A cysteine at the very end of the chain sits among the loops that form this site on a DUF1963 domain-containing protein from Kutzneria. The binder is a helical minibinder of 88 residues. All structures and outcomes here come from computer modelling, not from experiment.

Target: MLRPVTTLMMYAGAADAGSTSTRTGGLPLLPADAEWPICGDCEGPQQFLAHVPLPDGPALAVFMCANDPGMCDAWKAGSGANAVVFTGHKTPLAAPEKGVTGLDDVTAITLRPTDIAYDYPLPGEDVLGQFGGEPMWIQDPETPDCPECGTVMGFVLQLEPHSSINFGAGAGYVFCCRPCERGEFLFQC

Starting binder: SLRERFKALYYFLADRLANLSPEELQREAEIIRREQRRQRREHGPSREEEVVYLAVSFYFYFRFPRGTFTRDEIEERLDRIYDKQFGD

The predicted pose of the binder on its target:
Amino acid sequence: MLRPVTTLMMYAGAADAGSTSTRTGGLPLLPADAEWPICGDCEGPQQFLAHVPLPDGPALAVFMCANDPGMCDAWKAGSGANAVVFTGHKTPLAAPEKGVTGLDDVTAITLRPTDIAYDYPLPGEDVLGQFGGEPMWIQDPETPDCPECGTVMGFVLQLEPHSSINFGAGAGYVFCCRPCERGEFLFQC
Amino acid sequence: SLRERFKALYYFLADRLANLSPEELQREAEIIRREQRRQRREHGPSREEEVVYLAVSFYFYFRFPRGTFTRDEIEERLDRIYDKQFGD
Repeated sequence: MLRPVTTLMMYAGAADAGSTSTRTGGLPLLPADAEWPICGDCEGPQQFLAHVPLPDGPALAVFMCANDPGMCDAWKAGSGANAVVFTGHKTPLAAPEKGVTGLDDVTAITLRPTDIAYDYPLPGEDVLGQFGGEPMWIQDPETPDCPECGTVMGFVLQLEPHSSINFGAGAGYVFCCRPCERGEFLFQC
Repeated sequence: SLRERFKALYYFLADRLANLSPEELQREAEIIRREQRRQRREHGPSREEEVVYLAVSFYFYFRFPRGTFTRDEIEERLDRIYDKQFGD
């Protein structure tokens, strides 16, 4: 095999809450006047999960409602209870005072290409996910179509639970449509 | 009924796992989910196995990292989730 099949997302210690590098936790890098994503089910603020730089492009800020498990459809792409926001901004947006808005830890992530397909069990306890490649679906495949242009969205990453992330012991999946600057999140468990 | 079995399994897990610390609960979840993923990959699940997967998934989802739900709040969530997954 002469090219990597998978790029692993590796635990790399603590990060600053405003780091521009790949991380989970901390604060989203959004303009000071940006609106913090609101859950369409409970109207509370969504939980910020991750800052994800894209190759040669902007970054993604990934959110999921964590305010009312079971009554907010946080696991479902397009539900309004999660959000993936494109950003080129470099300074953090302060979190709202109420709601579950962030994670307990700020975790740095480094990328490690590998020749091995992403599959369970994971090759180490410090593997927090994969970047690019193909999703490893826990349930049936659920790749979303872009709500604006209708094309199949590109897979960005699969995120394993750690810190206070709640995917019901499953995994989160992030997709985007670069031309439309639209992103989608879902989790399976 | 299948709905009643779903709820009974949820409450069985809740009782069995009630006293685990957050760290113990995370480890237990990983063990259970690993076995479920292995079984699903080897053989597609029966309707009864889907009920087990659903109950386990939502037990951990309601439990992590959550405060206390009343019995009525749990019942409402279980009914909502069952209806979304299996319909009426």

Each design is built on, and compared with, the best design so far. Changed residues are always the binder's, and the residues they touch are the target's.

## Design 1

Q: Tyr61, on helix 3, lies against target Pro69, Trp75, Asn166 and Phe187, while loop residue Phe64 touches Asn166. Does Y61E/F64R hurt predicted binding?

A: Yes, badly. No reliable complex emerges. Burying a charged glutamate in this largely nonpolar patch is probably costly, though both changes could contribute.

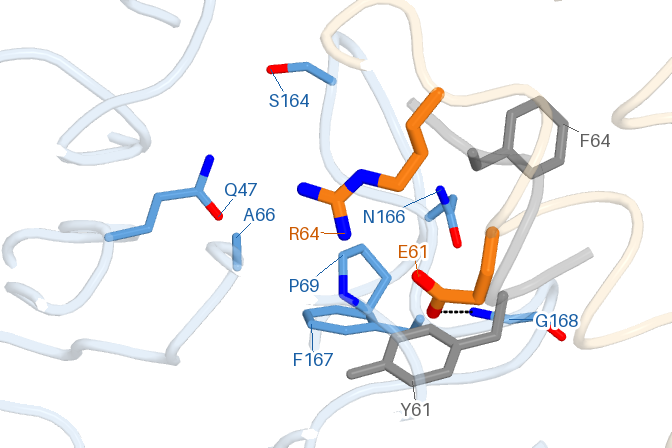
Y61E/F64R near target Pro69 and Asn166, with old side chains gray, new ones orange and target residues blue. Dashes in these pictures mark polar contacts in a single prediction; a bond that most other predictions lack is treated as absent in the text.

## Design 2

Q: Loop residue Pro65 touches target Asn166. Arg80, on helix 4, contacts Gly70 and Met71 and forms a salt bridge with Asp73. After P65D/R80Q, how well does the binder bind?

A: Probably about as well as before, so the starting binder stays. Asp65 meets Pro69, and Gln80 keeps only Met71, suggesting that this salt bridge is dispensable.

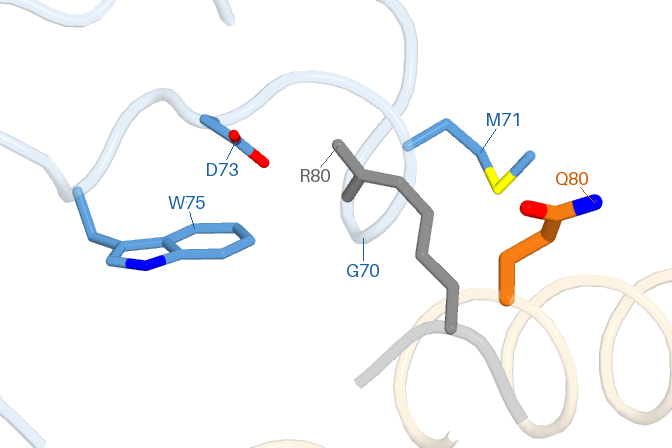
R80Q beside target Gly70, Met71 and Asp73.

## Design 3

Q: Phe60 rests on target Gly168, next to where Tyr61 sits. How does F60L/Y61E affect the bound state?

A: It is predicted to be greatly destabilised, with no dependable pose. Two neighbouring rings go at once, and Y61E, shared with design 1, is the likelier cause.

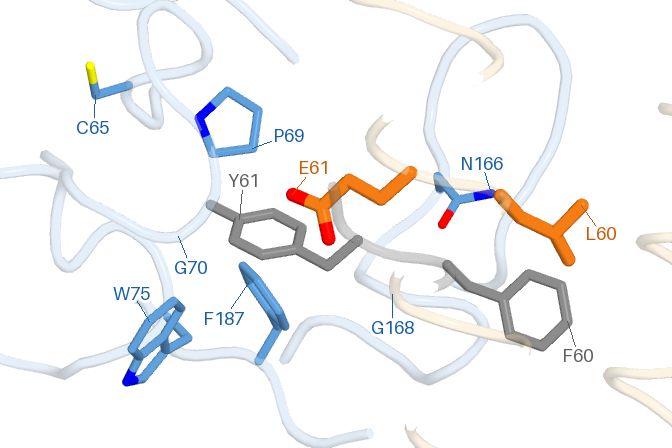
F60L/Y61E near target Pro69, Gly168 and Phe187.

## Design 4

Q: Arg33, on helix 2, touches target Ala169 and Cys189. Arg77, on helix 4, pairs with Asp68 and lies along Pro69, Gly70 and Met71. Is R33Q/R77Q expected to enhance or reduce affinity?

A: It is expected to reduce it sharply. The model finds no convincing arrangement. Glutamine lacks arginine's reach and charge, and either loss could matter on this acidic surface.

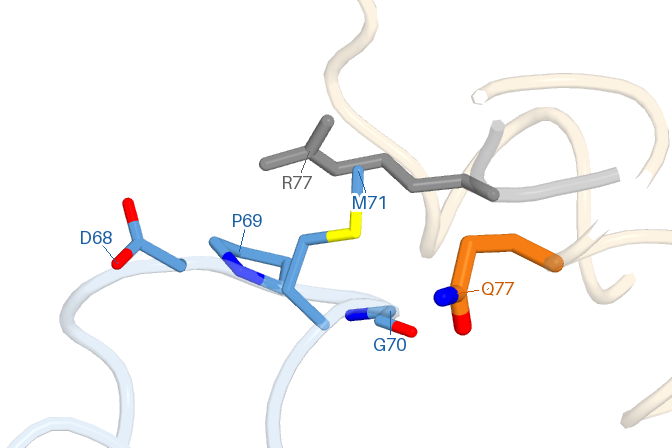
R77Q beside target Asp68, Pro69, Gly70 and Met71.

## Design 5

Q: Arg34 on helix 2 and Glu50 on helix 3 have no lasting target contacts. Does R34N/E50K at least match the best design so far?

A: Yes, it is predicted to surpass it, and both changes carry forward. Asn34 touches target Pro121, Lys50 pairs with Asp140, and the binder's Arg33 gains a salt bridge to Glu160. Better charge matching may help, but neither change is tested alone.

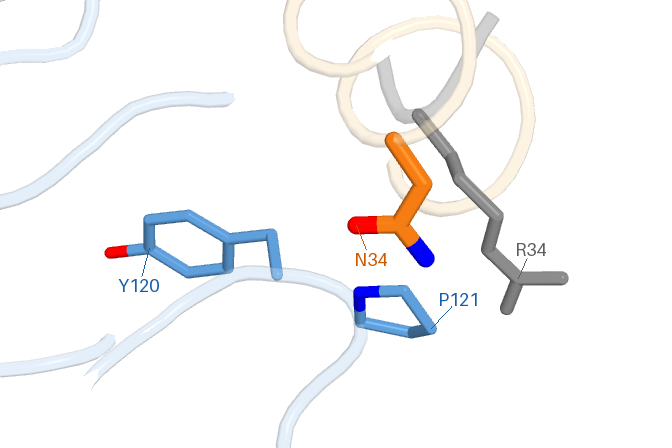
R34N beside target Tyr120 and Pro121.

## Design 6

Q: Lys50 now pairs with target Asp140, and Tyr61 still covers Pro69 and Phe187. Does K50R/Y61E hurt predicted binding?

A: Yes, severely, and again no trustworthy pose appears. Since K50R preserves the charge, suspicion falls on Glu61.

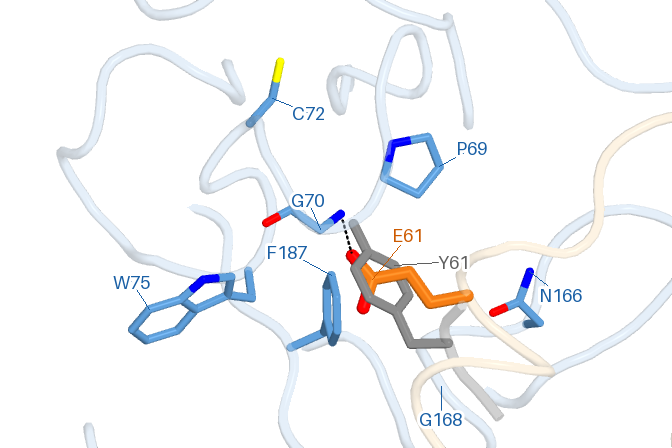
Y61E among target Pro69, Trp75, Asn166 and Phe187.

## Design 7

Q: On helix 2, Arg37 leans on target Tyr120 and Ile138, while Gln39 has no regular partner. After R37Y/Q39A, how well does the binder bind?

A: Probably better than before, and both changes are kept. Tyr37 retains those contacts, adds Met136 and hydrogen-bonds to Asp119. A ring with a polar tip seems suited to this mixed surface. Ala39 stays off the target, though it could help by favouring the helix.

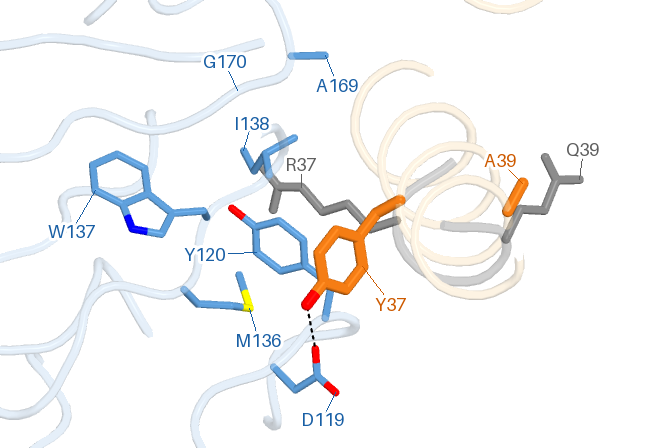
R37Y/Q39A with target Asp119, Tyr120, Met136 and Ile138.

## Design 8

Q: Neither Tyr11 on helix 1 nor Gln36 on helix 2 consistently touches the target. What does Y11F/Q36H do to the bound state?

A: It is strongly destabilised in the prediction. Phe11 makes no contact, and His36 hydrogen-bonds to the backbone of target Ile138. Binder residues Tyr37 and Ser57 lose hydrogen bonds to Asp119 and Cys189, so the fit may have shifted.

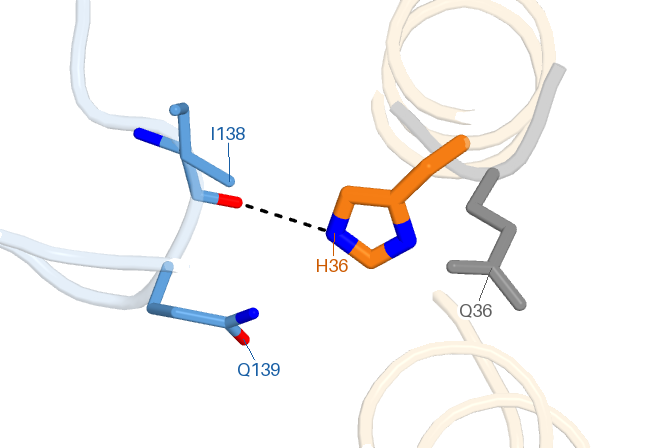
Q36H beside target Ile138 and Gln139.

## Design 9

Q: Ser57, on helix 3, touches target Cys189 and hydrogen-bonds to its backbone, while Phe64 now rests on Gly168. Is S57H/F64R expected to enhance or reduce affinity?

A: It is expected to enhance it, and this becomes the best design so far. His57 hydrogen-bonds to the Gly168 backbone and covers Ala169 and Cys189, while the binder's Gln36 takes up the bond to Cys189. Arg64 only grazes Asp68, so the larger residue at 57 is the likelier contributor. F64R is evidently tolerable here, which points further to Y61E in design 1.

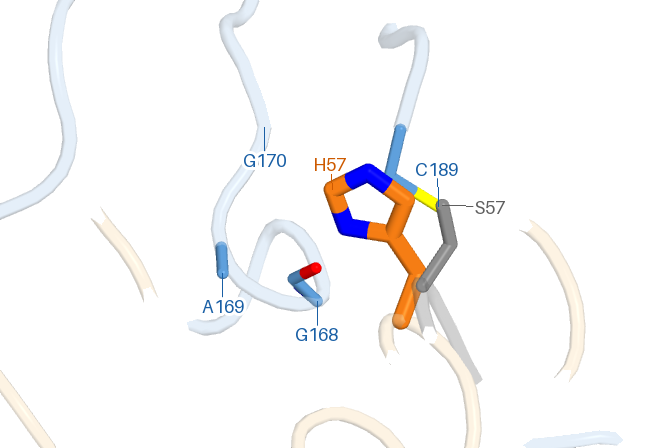
S57H against target Gly168, Ala169 and Cys189.

## Design 10

Q: On helix 2, Gln26 has no stable contact, while Arg40 lies across target Trp137 and Gln139, bonding to the latter's backbone. Does Q26L/R40N at least match the best design so far?

A: No, it is predicted to fall short. Leu26 stays clear of the target. Asn40 touches Gln139 and bonds to the Ile138 backbone, but seems too short for Trp137.

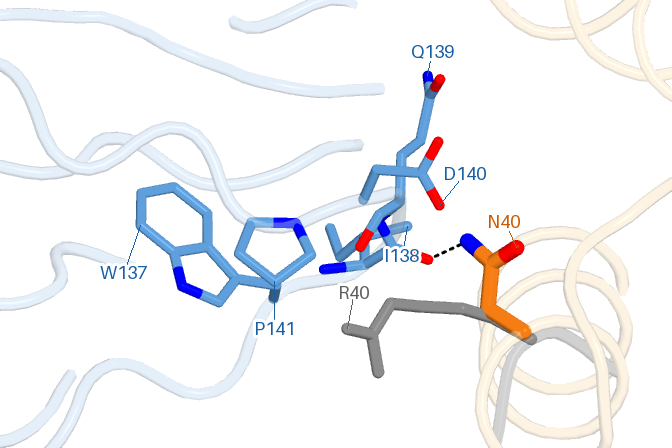
R40N near target Trp137, Ile138 and Gln139.

## Design 11

Q: Arg41, on helix 2, pairs with target Asp119, and Tyr61 now touches Pro69, Asn166, Gly168 and Phe187. Does R41K/Y61Q hurt predicted binding?

A: Yes, greatly. Lys41 keeps the salt bridge. Gln61 keeps its backbone hydrogen bond to Asn166 but leaves Pro69, suggesting that the ring matters even when its replacement is uncharged.

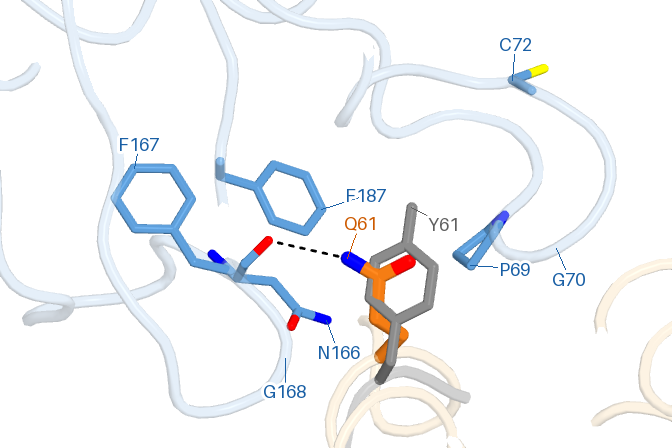
Y61Q among target Pro69, Asn166, Gly168 and Phe187.

## Design 12

Q: Gln36 now touches target Ile138 and bonds to the Cys189 backbone, while Arg64 brushes Asp68. After Q36H/R64L, how well does the binder bind?

A: Probably far less well. Leu64 reaches Asn166, but His36 gives up both partners and only skims Gln139. As in design 8, the binder's Tyr37 loses its bond to Asp119, so histidine may unsettle helix 2.

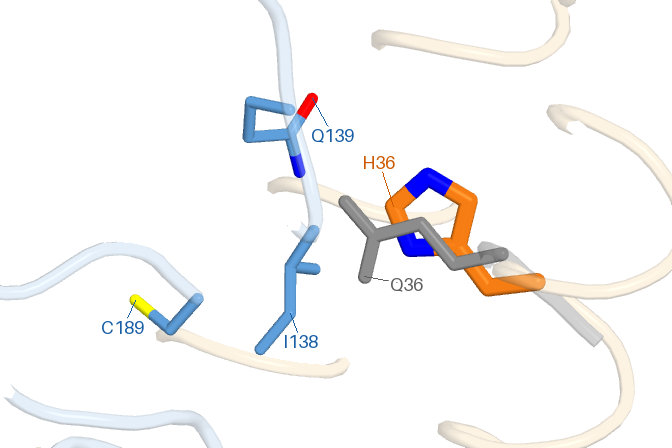
Q36H near target Ile138, Gln139 and Cys189.

## Design 13

Q: Arg40 spans target Trp137 and Gln139, and Tyr61 reaches from Pro69 to Phe187. How does R40N/Y61Q affect the bound state?

A: It is predicted to be destabilised. Asn40 bonds only to the Ile138 backbone. Gln61 gains a bond to the Gly70 backbone but loses Pro69 and Phe187. The contacts do not explain why the drop is milder than in design 11.

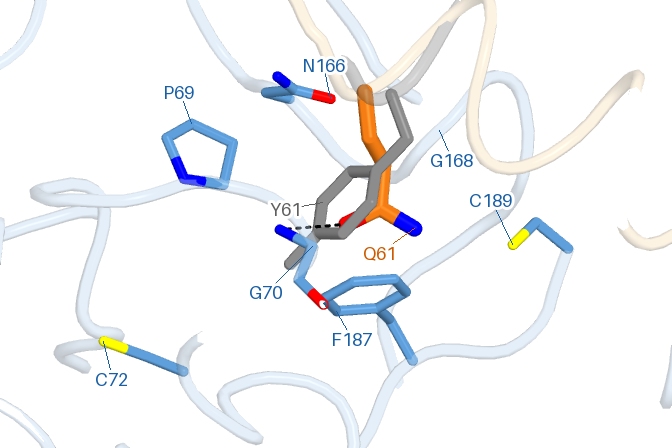
Y61Q near target Pro69, Gly70, Asn166 and Phe187.

## Design 14

Q: Gln36 contacts target Ile138 and Cys189, and Tyr61 sits against Pro69, Asn166, Gly168 and Phe187. Is Q36H/Y61Q expected to enhance or reduce affinity?

A: A large reduction is expected. His36 hardly reaches Gln139 and Cys189. Gln61 keeps Pro69 and Phe187 this time, but presumably covers them less well than a ring. Either change could be responsible.

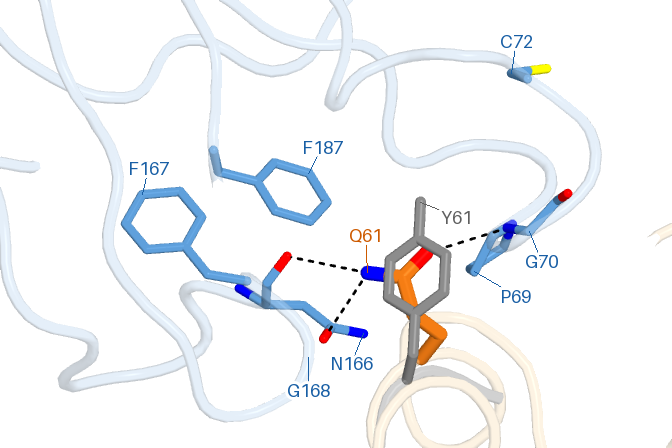
Y61Q beside target Pro69, Asn166 and Phe187.

## Design 15

Q: Starting again from Gln36 on target Ile138 and Cys189, and Tyr61 on the Pro69 and Phe187 patch, does Q36I/Y61L at least match the best design so far?

A: No, its predicted binding is weaker. Ile36 has no settled contact, and its side chain cannot hydrogen-bond. Leu61 touches Pro69, Gly70 and Gly168 but misses Phe187, so being nonpolar may not be enough.

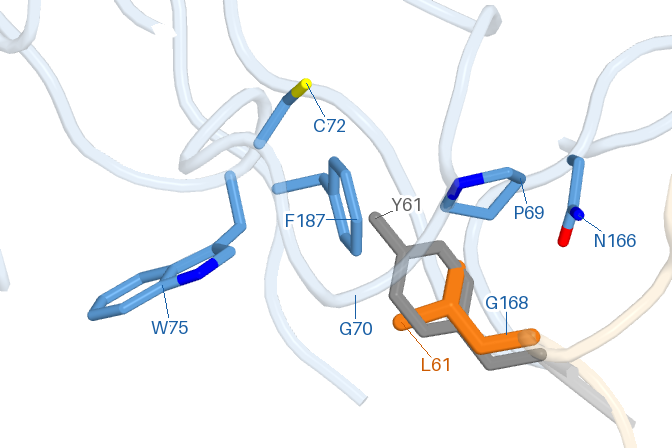
Y61L among target Pro69, Gly70, Gly168 and Phe187.

## Design 16

Q: The binder's loop residue Phe69 just brushes target Pro69, while Arg77 pairs with Asp68 and follows the loop to Met71. Does F69K/R77Q hurt predicted binding?

A: Yes, heavily. Lys69 takes over the Asp68 salt bridge and Gln77 bonds to the Gly70 and Met71 backbone, but binder residues Glu76 and Arg80 stop resting against Met71. Supplying the charge from elsewhere appears insufficient, although losing Phe69 may also cost something.

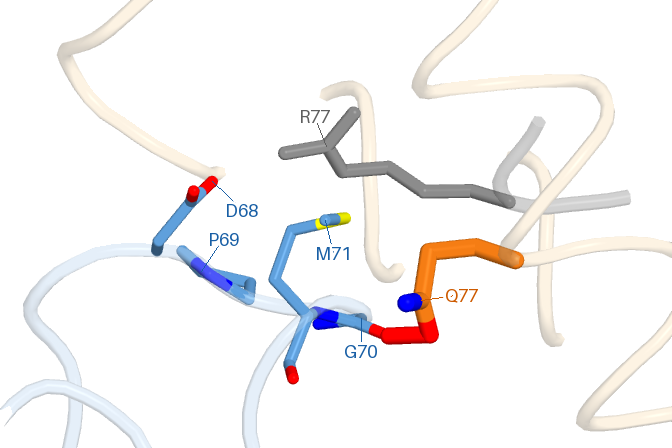
R77Q along target Asp68, Pro69, Gly70 and Met71.

## Design 17

Q: Arg77 grips the target from Asp68 to Met71, while Ile81, a helical turn away, has no steady partner. After R77A/I81V, how well does the binder bind?

A: Probably much less well. Val81 touches Gly70, but Ala77 makes no lasting contact, so the loss of arginine's charge and reach is the likely cause.

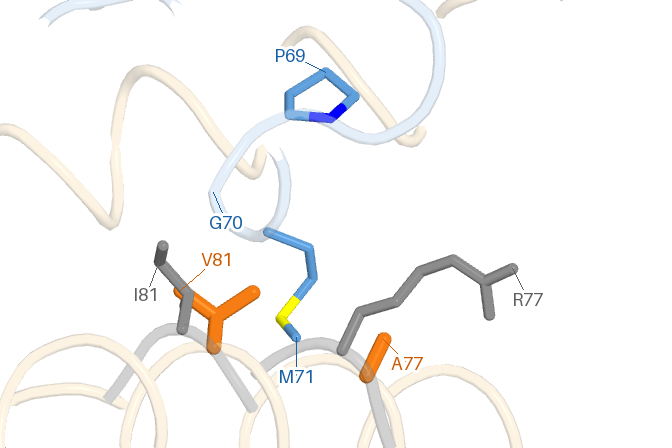
R77A/I81V near target Pro69, Gly70 and Met71, with the old binder laid onto the new pose.

## What this target wants

Design 9 is the best overall. It carries R34N/R37Y/Q39A/E50K/S57H/F64R, has a confidently modelled interface, and is predicted to bind far better than the starting binder.

Final binder: SLRERFKALYYFLADRLANLSPEELQREAEIIRNEQYRARREHGPSREEKVVYLAVHFYFYFRRPRGTFTRDEIEERLDRIYDKQFGD

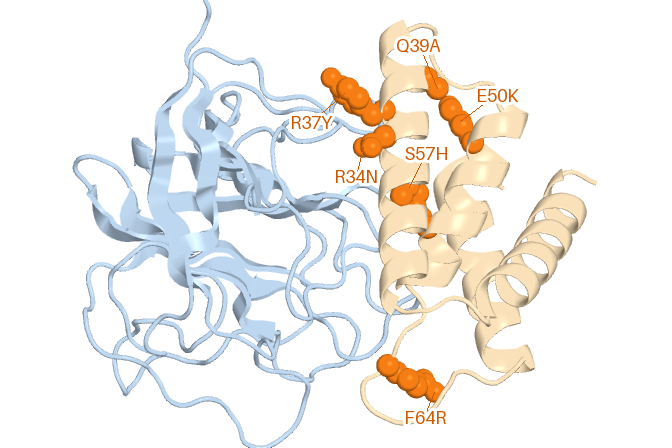
The whole final complex, with the target pale blue, the binder pale orange and side chains that differ from the start as orange spheres.

The predictions favour tyrosine at binder position 61, against target Pro69 and Phe187, and arginine at 77, pairing with Asp68 and lying along its loop. Helix 2 supplies a further gripping surface: Tyr37 against target Asp119, Tyr120 and Met136, the long Arg40 across Trp137 and Gln139, and Gln36 bonding to Cys189. Histidine at 57 suits target Gly168 and Ala169.

Positive binder residues face the target's acids, including Arg33 at Glu160 and Arg41 at Asp119. Not every such pair looks essential: the Arg80 bridge seems expendable, and the Lys50 bridge does not persist in the final model.

The predictions argue against glutamate, glutamine or leucine at 61, histidine at 36, and shorter, neutral side chains at 40 or 77. Because changes always come in pairs, the firmest lessons are those that recur with different partners, at positions 36, 61 and 77.